The target is a YCII-related domain-containing protein from Pseudomonadota, and the sequence shown may be just one domain of it.

Target sequence: MKYMLAIFEDEANYPGGEDGEAWRAVLGKHMAFGGALAQAGVEFSGAGLHLSHSATTVRTAADGSQAVHDGPYAETKELLGGFYVIEVASLDEAIAWAKQVPHGAHGAVEVRPVLGMPG

The site is mostly helical. It runs from the charged target residues D19 and R24, across a nonpolar patch around L27 and M31, to the small residues A32, G34, G35 and A38 and the polar Q39. A 94-residue minibinder meets this surface with its first and third helices.

Starting binder: HRESTAEIFEELFEWIFDEIDKAKDPEEMIEVFEEALERFLEHTDNPAQQRHFIQSVKFVFNLFKDKQEDEEFKDILEDEYEKLIRRVRRRLER

A model of the two together, with the target as the first chain:
Amino acid sequence: MKYMLAIFEDEANYPGGEDGEAWRAVLGKHMAFGGALAQAGVEFSGAGLHLSHSATTVRTAADGSQAVHDGPYAETKELLGGFYVIEVASLDEAIAWAKQVPHGAHGAVEVRPVLGMPG
Amino acid sequence: HRESTAEIFEELFEWIFDEIDKAKDPEEMIEVFEEALERFLEHTDNPAQQRHFIQSVKFVFNLFKDKQEDEEFKDILEDEYEKLIRRVRRRLER
Repeated sequence: MKYMLAIFEDEANYPGGEDGEAWRAVLGKHMAFGGALAQAGVEFSGAGLHLSHSATTVRTAADGSQAVHDGPYAETKELLGGFYVIEVASLDEAIAWAKQVPHGAHGAVEVRPVLGMPG
Repeated sequence: HRESTAEIFEELFEWIFDEIDKAKDPEEMIEVFEEALERFLEHTDNPAQQRHFIQSVKFVFNLFKDKQEDEEFKDILEDEYEKLIRRVRRRLER
């Protein structure tokens, strides 16, 4: 069964942005997390994302009209920073891995089944 | 006392970031990645971990290559990186 682990963080965790020590340290921890998945024989994919100021949002209205604006879709304190897709036997295993996902001082990991998995 | 695989991952990428900031030319940047690869490959024979580390190094290499504005610098980096990966691949096949 495949699960998405979506990572949400307050970007105030990363003074200096992608050139700062905090961001670089968390990136290294994500490399180590991927190493742990590999060692356990867990199939996975994923990507880290550039910080949210790099986002562009395309919105489609009910009448089919489209608007494009700079910035992320969500205007929340914790913003999407990256994701994994992991293949494990159960939700409980996915949650166990989600608890090990690195992030800055605080954040959240949303665990969601990937569409098309057997029920 | 032997470092865990997680500790060596974190240590090597912290070291890469520190040393890349000091590198003045493509050859110095490649030497940083080469040293990191050599140290990691000496740490473990686990093929899945080795593949993941090599993929992680490629990610960081691209992060720094994409910051370069000089196209000649980027071309030299790409060429030297490909040579490095071919050497590493040959080493792992033995």

All structures and binding outcomes here are computed rather than measured. Each round makes one or more replacements in the best design so far, called the parent, and is judged against it.

## Round 1: D21I, Q49F and L63A

In the binder's first helix, D21 forms a salt bridge with target R24. In its third, Q49 hydrogen-bonds to target Q39 and L63 rests against target W23. Would D21I, Q49F and L63A together be a step backward?

Yes, predicted binding worsens sharply, and the parent stays. The variant cannot be placed reliably on the target, so its contacts are unknown. Giving up a charge pair, a hydrogen bond and nonpolar bulk at once is probably too much, though no single replacement can be blamed.

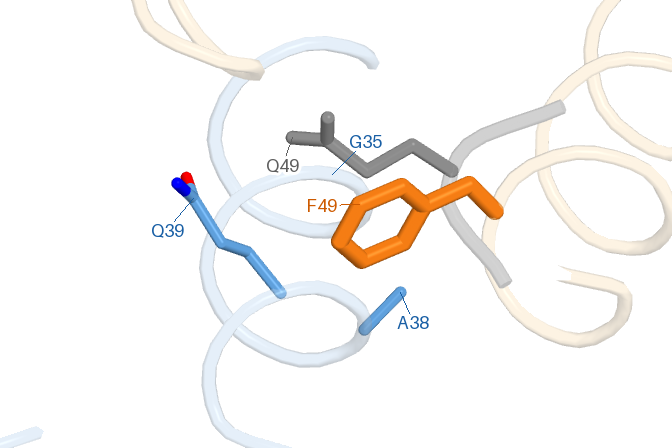
Binder Q49F is shown with the old side chain in gray, the new one in orange, and target G35, A38 and Q39 in blue. The close-ups each come from a single predicted structure, whose polar contacts are dashed; the text follows the consensus of the predictions, so the two can differ.

## Round 2: E10D

Binder E10, in the first helix, lies against target K29. Does E10D, which shortens the side chain but keeps its charge, leave the target bound more firmly?

No, less firmly in the prediction, so it is dropped. D10 forms a salt bridge with K29, which would ordinarily seem helpful. The contacts do not explain the loss.

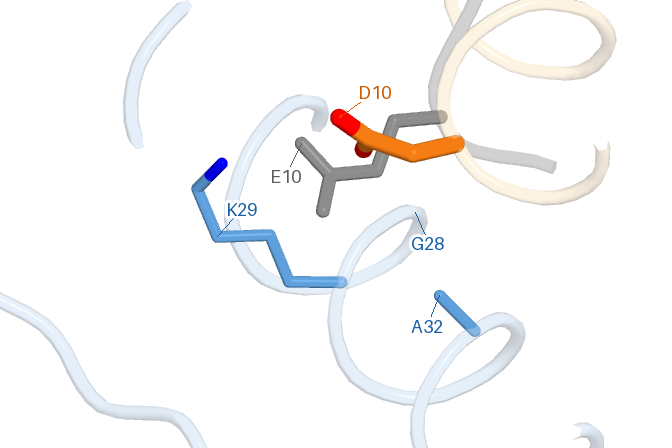
Binder E10D appears beside target G28, K29 and A32.

## Round 3: K67E

Binder K67, in the third helix, makes a salt bridge with target D19 but also sits near the positive target R24. Suppose K67E reverses its charge: what happens to binding?

Predicted binding decreases, and K67 stays. E67 finds no lasting partner on the target. The attraction to D19 seems to be worth more than relief from the repulsion with R24.

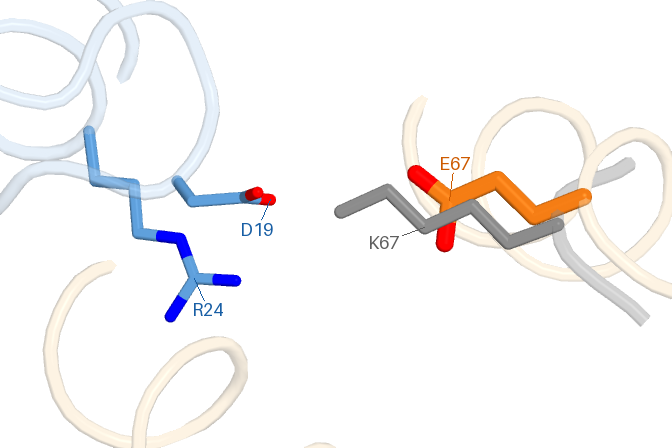
Binder K67E is drawn with target D19 and R24.

## Round 4: L63N

Binder L63 leans on the ring of target W23. Is there any binding benefit from L63N, which brings a polar side chain of similar size?

None: it is a predicted liability and is discarded. N63 has no stable contact with the target, probably because an amide prefers water to the nonpolar surface that leucine covers.

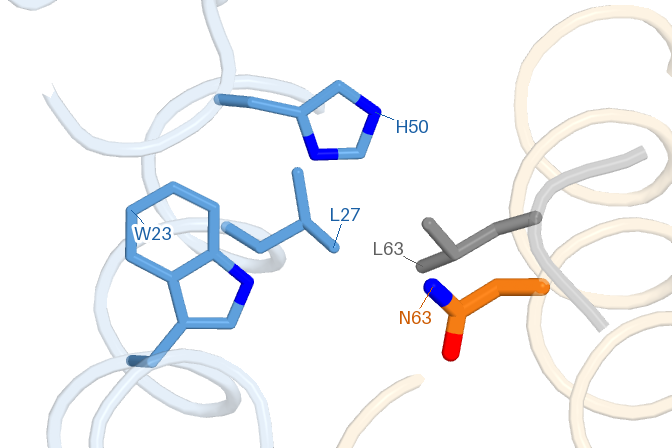
Binder L63N is shown with target W23, L27 and H50.

## Round 5: L63F

L63F exchanges the same leucine, next to target W23, for an aromatic ring. Would you call this variant better, worse or a tie?

Worse, by prediction, so leucine remains. F63 still meets W23, and binder F64 gains contact with target R24, so the contacts offer no clear cause. With asparagine also falling short, this position may prefer both leucine's nonpolar character and its shape.

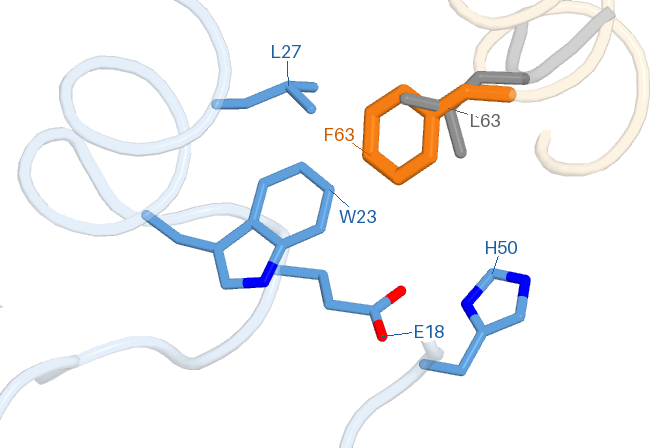
Binder L63F appears with target E18, W23, L27 and H50.

## Round 6: F9I

Binder F9, in the first helix, covers target M31, A32 and G35. Would the smaller side chain of F9I set this binder back?

No, it is a predicted step forward, and F9I enters the parent. I9 keeps M31 and A32 but no longer reaches G35, while binder F64 settles against target R24. Isoleucine may fit this shallow surface more comfortably than a broad ring. The F64 contact also appears with L63F, so it does not guarantee a gain.

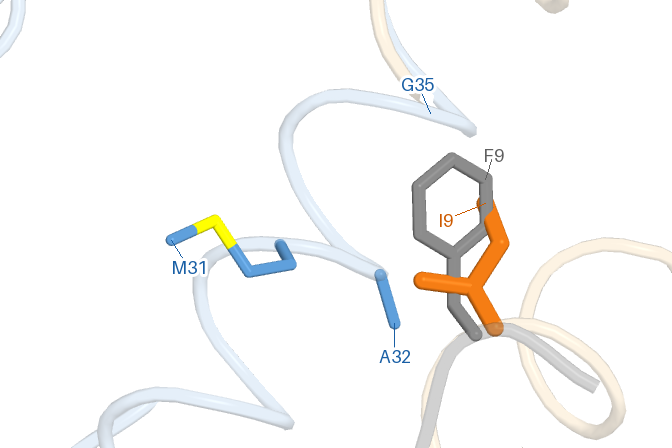
Binder F9I is drawn beside target M31, A32 and G35.

## Round 7: I9A

The parent's I9 sits against target M31 and A32. Does trimming it further, with I9A, hold the target more firmly?

No, the modelled hold is far weaker, and I9 is retained. A9 makes no persistent target contact. Its methyl group is probably too short to span the gap, which suggests that a medium-sized nonpolar side chain suits this position.

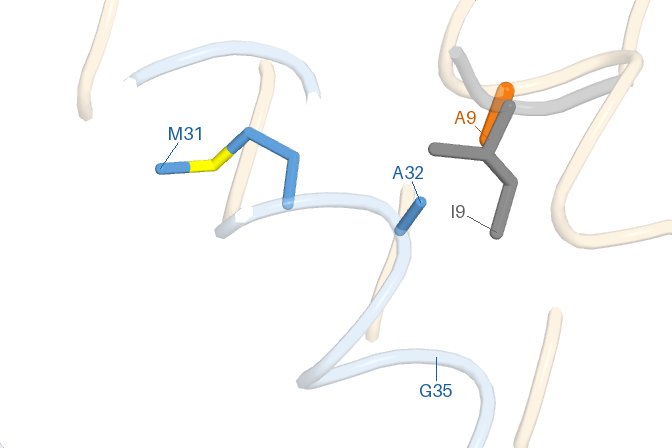
Binder I9A is shown with target M31, A32 and G35.

## Round 8: E10G, T44N and Q49V

Binder E10 touches target K29, binder T44 lies in a loop without a regular target partner, and binder Q49 meets target A38 and hydrogen-bonds to Q39. What happens to binding if E10G, T44N and Q49V arrive together?

Predicted binding increases, and all three are carried forward. G10 only grazes target G28 and A32, and N44 brushes target Q39. V49 stays against A38 and Q39 without the hydrogen bond. Compact valine may suit this end of the site, or removing the glutamate may ease the first helix's approach, but the effects cannot be separated.

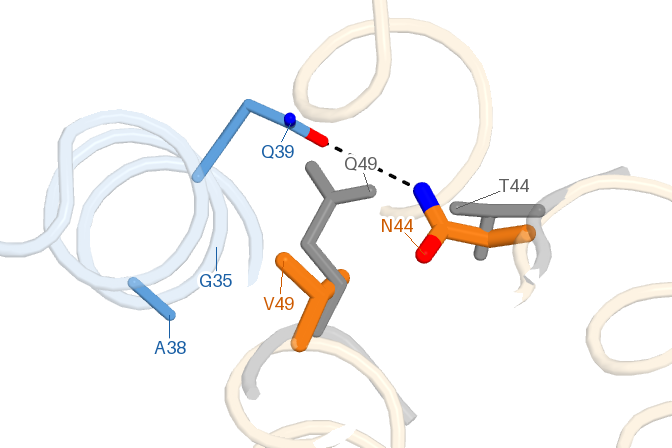
Binder Q49V and T44N appear with target G35, A38 and Q39.

## Round 9: F13N, F17I and D21A

Along the binder's first helix, F13 contacts target M31, F17 lies on target R24 and L27, and D21 pairs with the charge of R24. Any binding benefit from F13N, F17I and D21A?

None. The set is a large predicted liability and is rejected. N13 still touches M31, but I17 keeps only R24, and A21 loses the salt bridge. Binder F64 and K67 also part from R24, while binder A6 picks up target A36 and binder V60 picks up M31. These new contacts apparently cannot make up for the combined loss of aromatic surface and charge pairing.

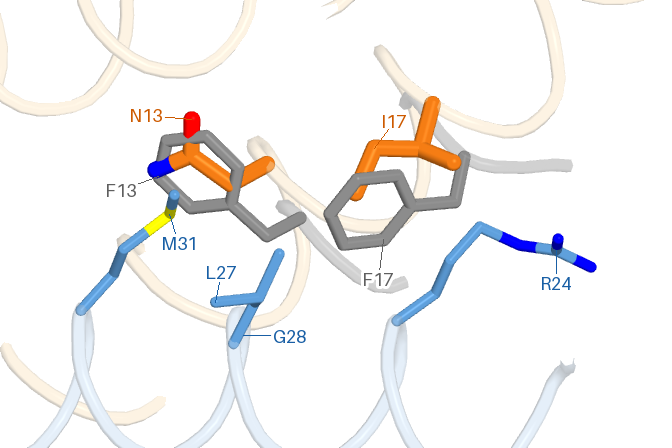
Binder F17I and F13N are drawn with target R24, L27, G28 and M31.

## Round 10: F64W

Binder F64, in the third helix, rests on target R24. With the larger ring of F64W, is the variant better, worse or tied?

The prediction is a tie, so the parent keeps F64. W64 loses the R24 contact, while binder T5 gains packing against target Q39. Either these changes offset each other or the ring's contact contributes little.

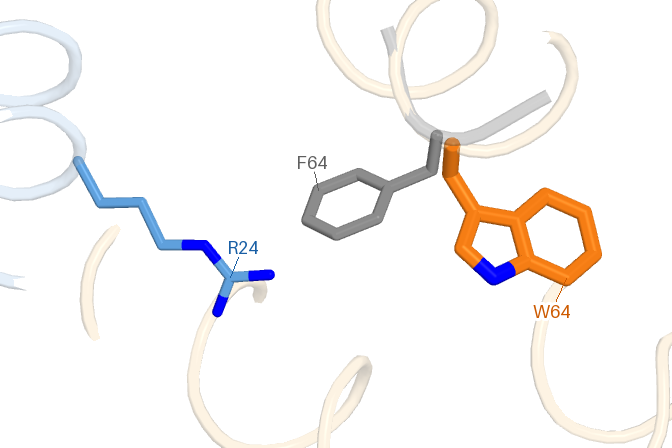
Binder F64W is shown beside target R24.

## Round 11: D45P

Binder D45 sits in a loop and has no sustained contact with the target. Would D45P, which removes a charge and restricts the backbone, be a step backward?

No, in the prediction it is more like standing still, and D45 stays. P45 does not engage the target either, and the loop seems able to accommodate proline.

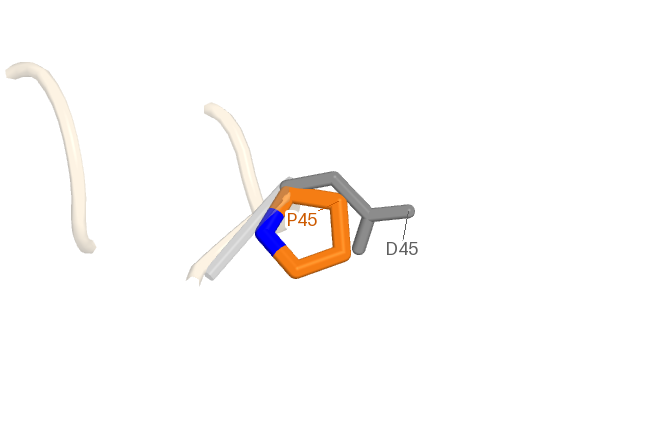
Binder D45P is shown with no target residue close enough to draw.

## Round 12: R94Q

R94 ends the binder chain and has no steady partner on the target. Does neutralizing it with R94Q leave the target bound more firmly than the parent does?

No, it is predicted to be bound about as firmly, and the parent is unchanged. Q94 also lies clear of the target, probably too far away for the charge to matter.

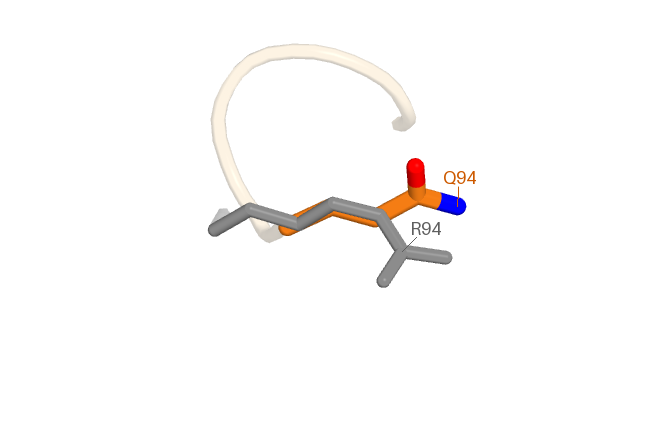
Binder R94Q appears with no target residue within drawing range.

## Round 13: I9E, S56Y and V60F

Binder I9 contacts target M31 and A32. From the binder's third helix, S56 also meets M31, and V60 just skims it. What happens to binding with I9E, S56Y and V60F?

Predicted binding falls steeply, and the set is discarded. No dependable bound arrangement emerges, so there are no new contacts to inspect. A charge against a nonpolar patch could be costly, and the added rings could crowd M31, but this round cannot tell those causes apart.

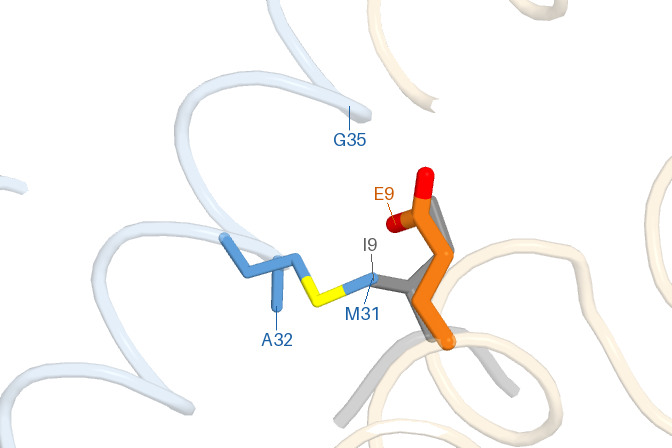
Binder I9E is drawn with target M31, A32 and G35.

## Round 14: P47K

Binder P47, near the start of the third helix, makes no consistent target contact. Is anything gained from the flexible, positive side chain of P47K?

Neither benefit nor harm is predicted, so P47 remains. K47 finds no target partner either, and presumably points into solvent.

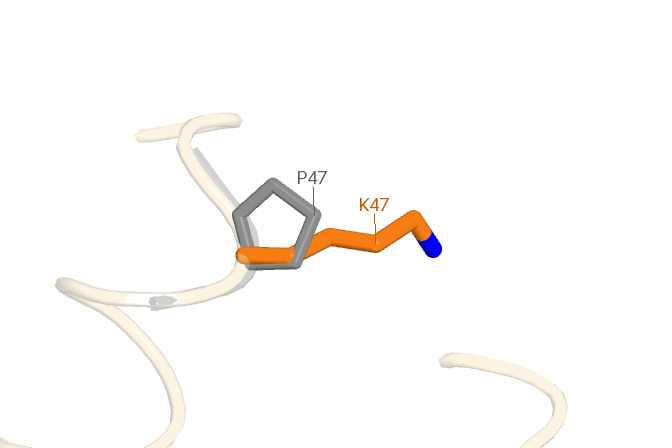
Binder P47K is shown without target residues, as none is near enough.

## Round 15: N46H, V49W and H52N

Binder loop residue N46 lightly touches target A38 and Q39, which binder V49 contacts more fully. Binder H52, in the third helix, lies over target M31, G34 and G35 and hydrogen-bonds to the backbone of M31 and G35. Would you tag N46H, V49W and H52N together as better, worse or a tie?

Far worse, as computed, and none is kept. H46 only brushes Q39, while W49 spreads over target G35, A36 and Q39 and hydrogen-bonds to Q39. N52 holds on to G35 alone. Binder A48 gains target A38, but binder T5, A6 and F64 lose their respective links to target Q39, A32 and R24. Asparagine may be unable to span the backbone as histidine does, and tryptophan may shift the binder, though neither is tested alone.

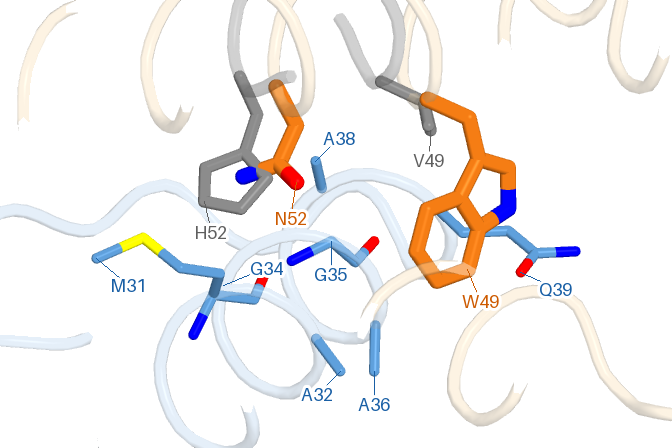
Binder H52N and V49W appear with target residues including M31, G34, G35, A38 and Q39.

## Round 16: D66R

Binder D66, in the third helix, has no lasting contact with the target. Would reversing its charge with D66R be a step backward?

No, predicted binding hardly moves, and D66 stays. R66 does not engage the target, although binder T5 gains packing on target Q39. Compared with the neighboring K67E, this suggests that a charge matters mainly where it has a partner.

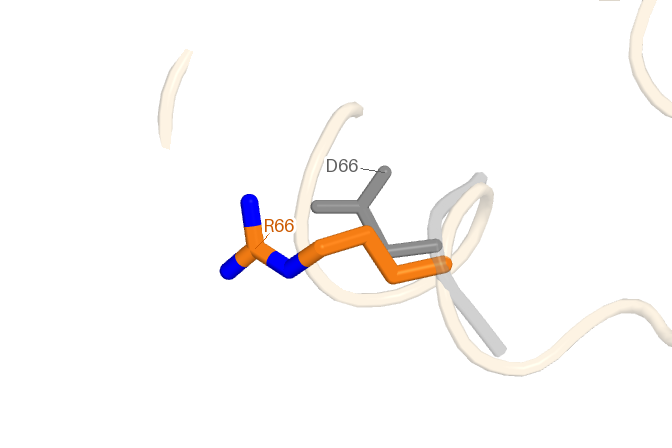
Binder D66R is shown with no target residue near enough to include.

## The resulting design

The best design overall carries F9I, E10G, T44N and Q49V, and its predicted binding is far better than that of the starting binder.

Final binder: HRESTAEIIGELFEWIFDEIDKAKDPEEMIEVFEEALERFLEHNDNPAVQRHFIQSVKFVFNLFKDKQEDEEFKDILEDEYEKLIRRVRRRLER

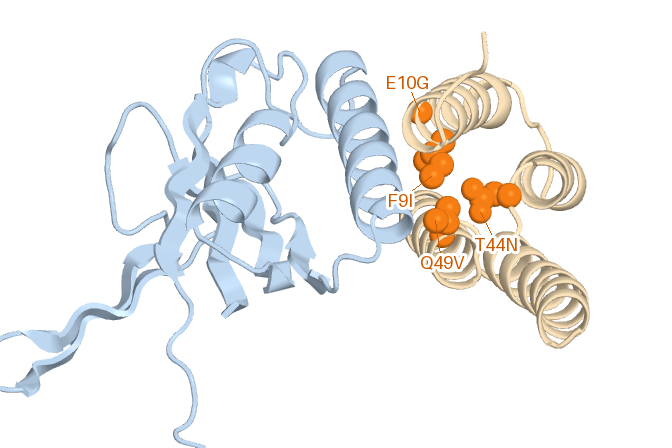
The whole final complex shows the target in pale blue and the binder in pale orange, with side chains that differ from the start as orange spheres.

## What the predictions favor

The modelled interface centers on target M31, surrounded by binder I9, F13, H52, S56 and F59. The clearest preference is at binder position 9, where isoleucine beats phenylalanine and alanine does far worse. The predictions also favor aromatic F13 and F17 over the nonpolar patch, H52 against the backbone exposed around the target's glycines, a small residue at 56 and compact V49 beside target A38 and Q39. Those preferences rest on grouped replacements, and F59 is never varied.

At the edge of the site, the predictions favor a positive binder residue at 67 for target D19 and, less certainly, a negative one at 21 for target R24. Leucine is the best option tried at binder position 63, although it is not among the final design's steady contacts. Binder positions 45, 47, 64, 66 and 94 tolerate the replacements tried without gain. Designs are expected to fare best when they avoid stripping nonpolar cover from target L27 and M31, crowding M31 with charge or extra bulk, and breaking the salt bridges to target D19 and R24.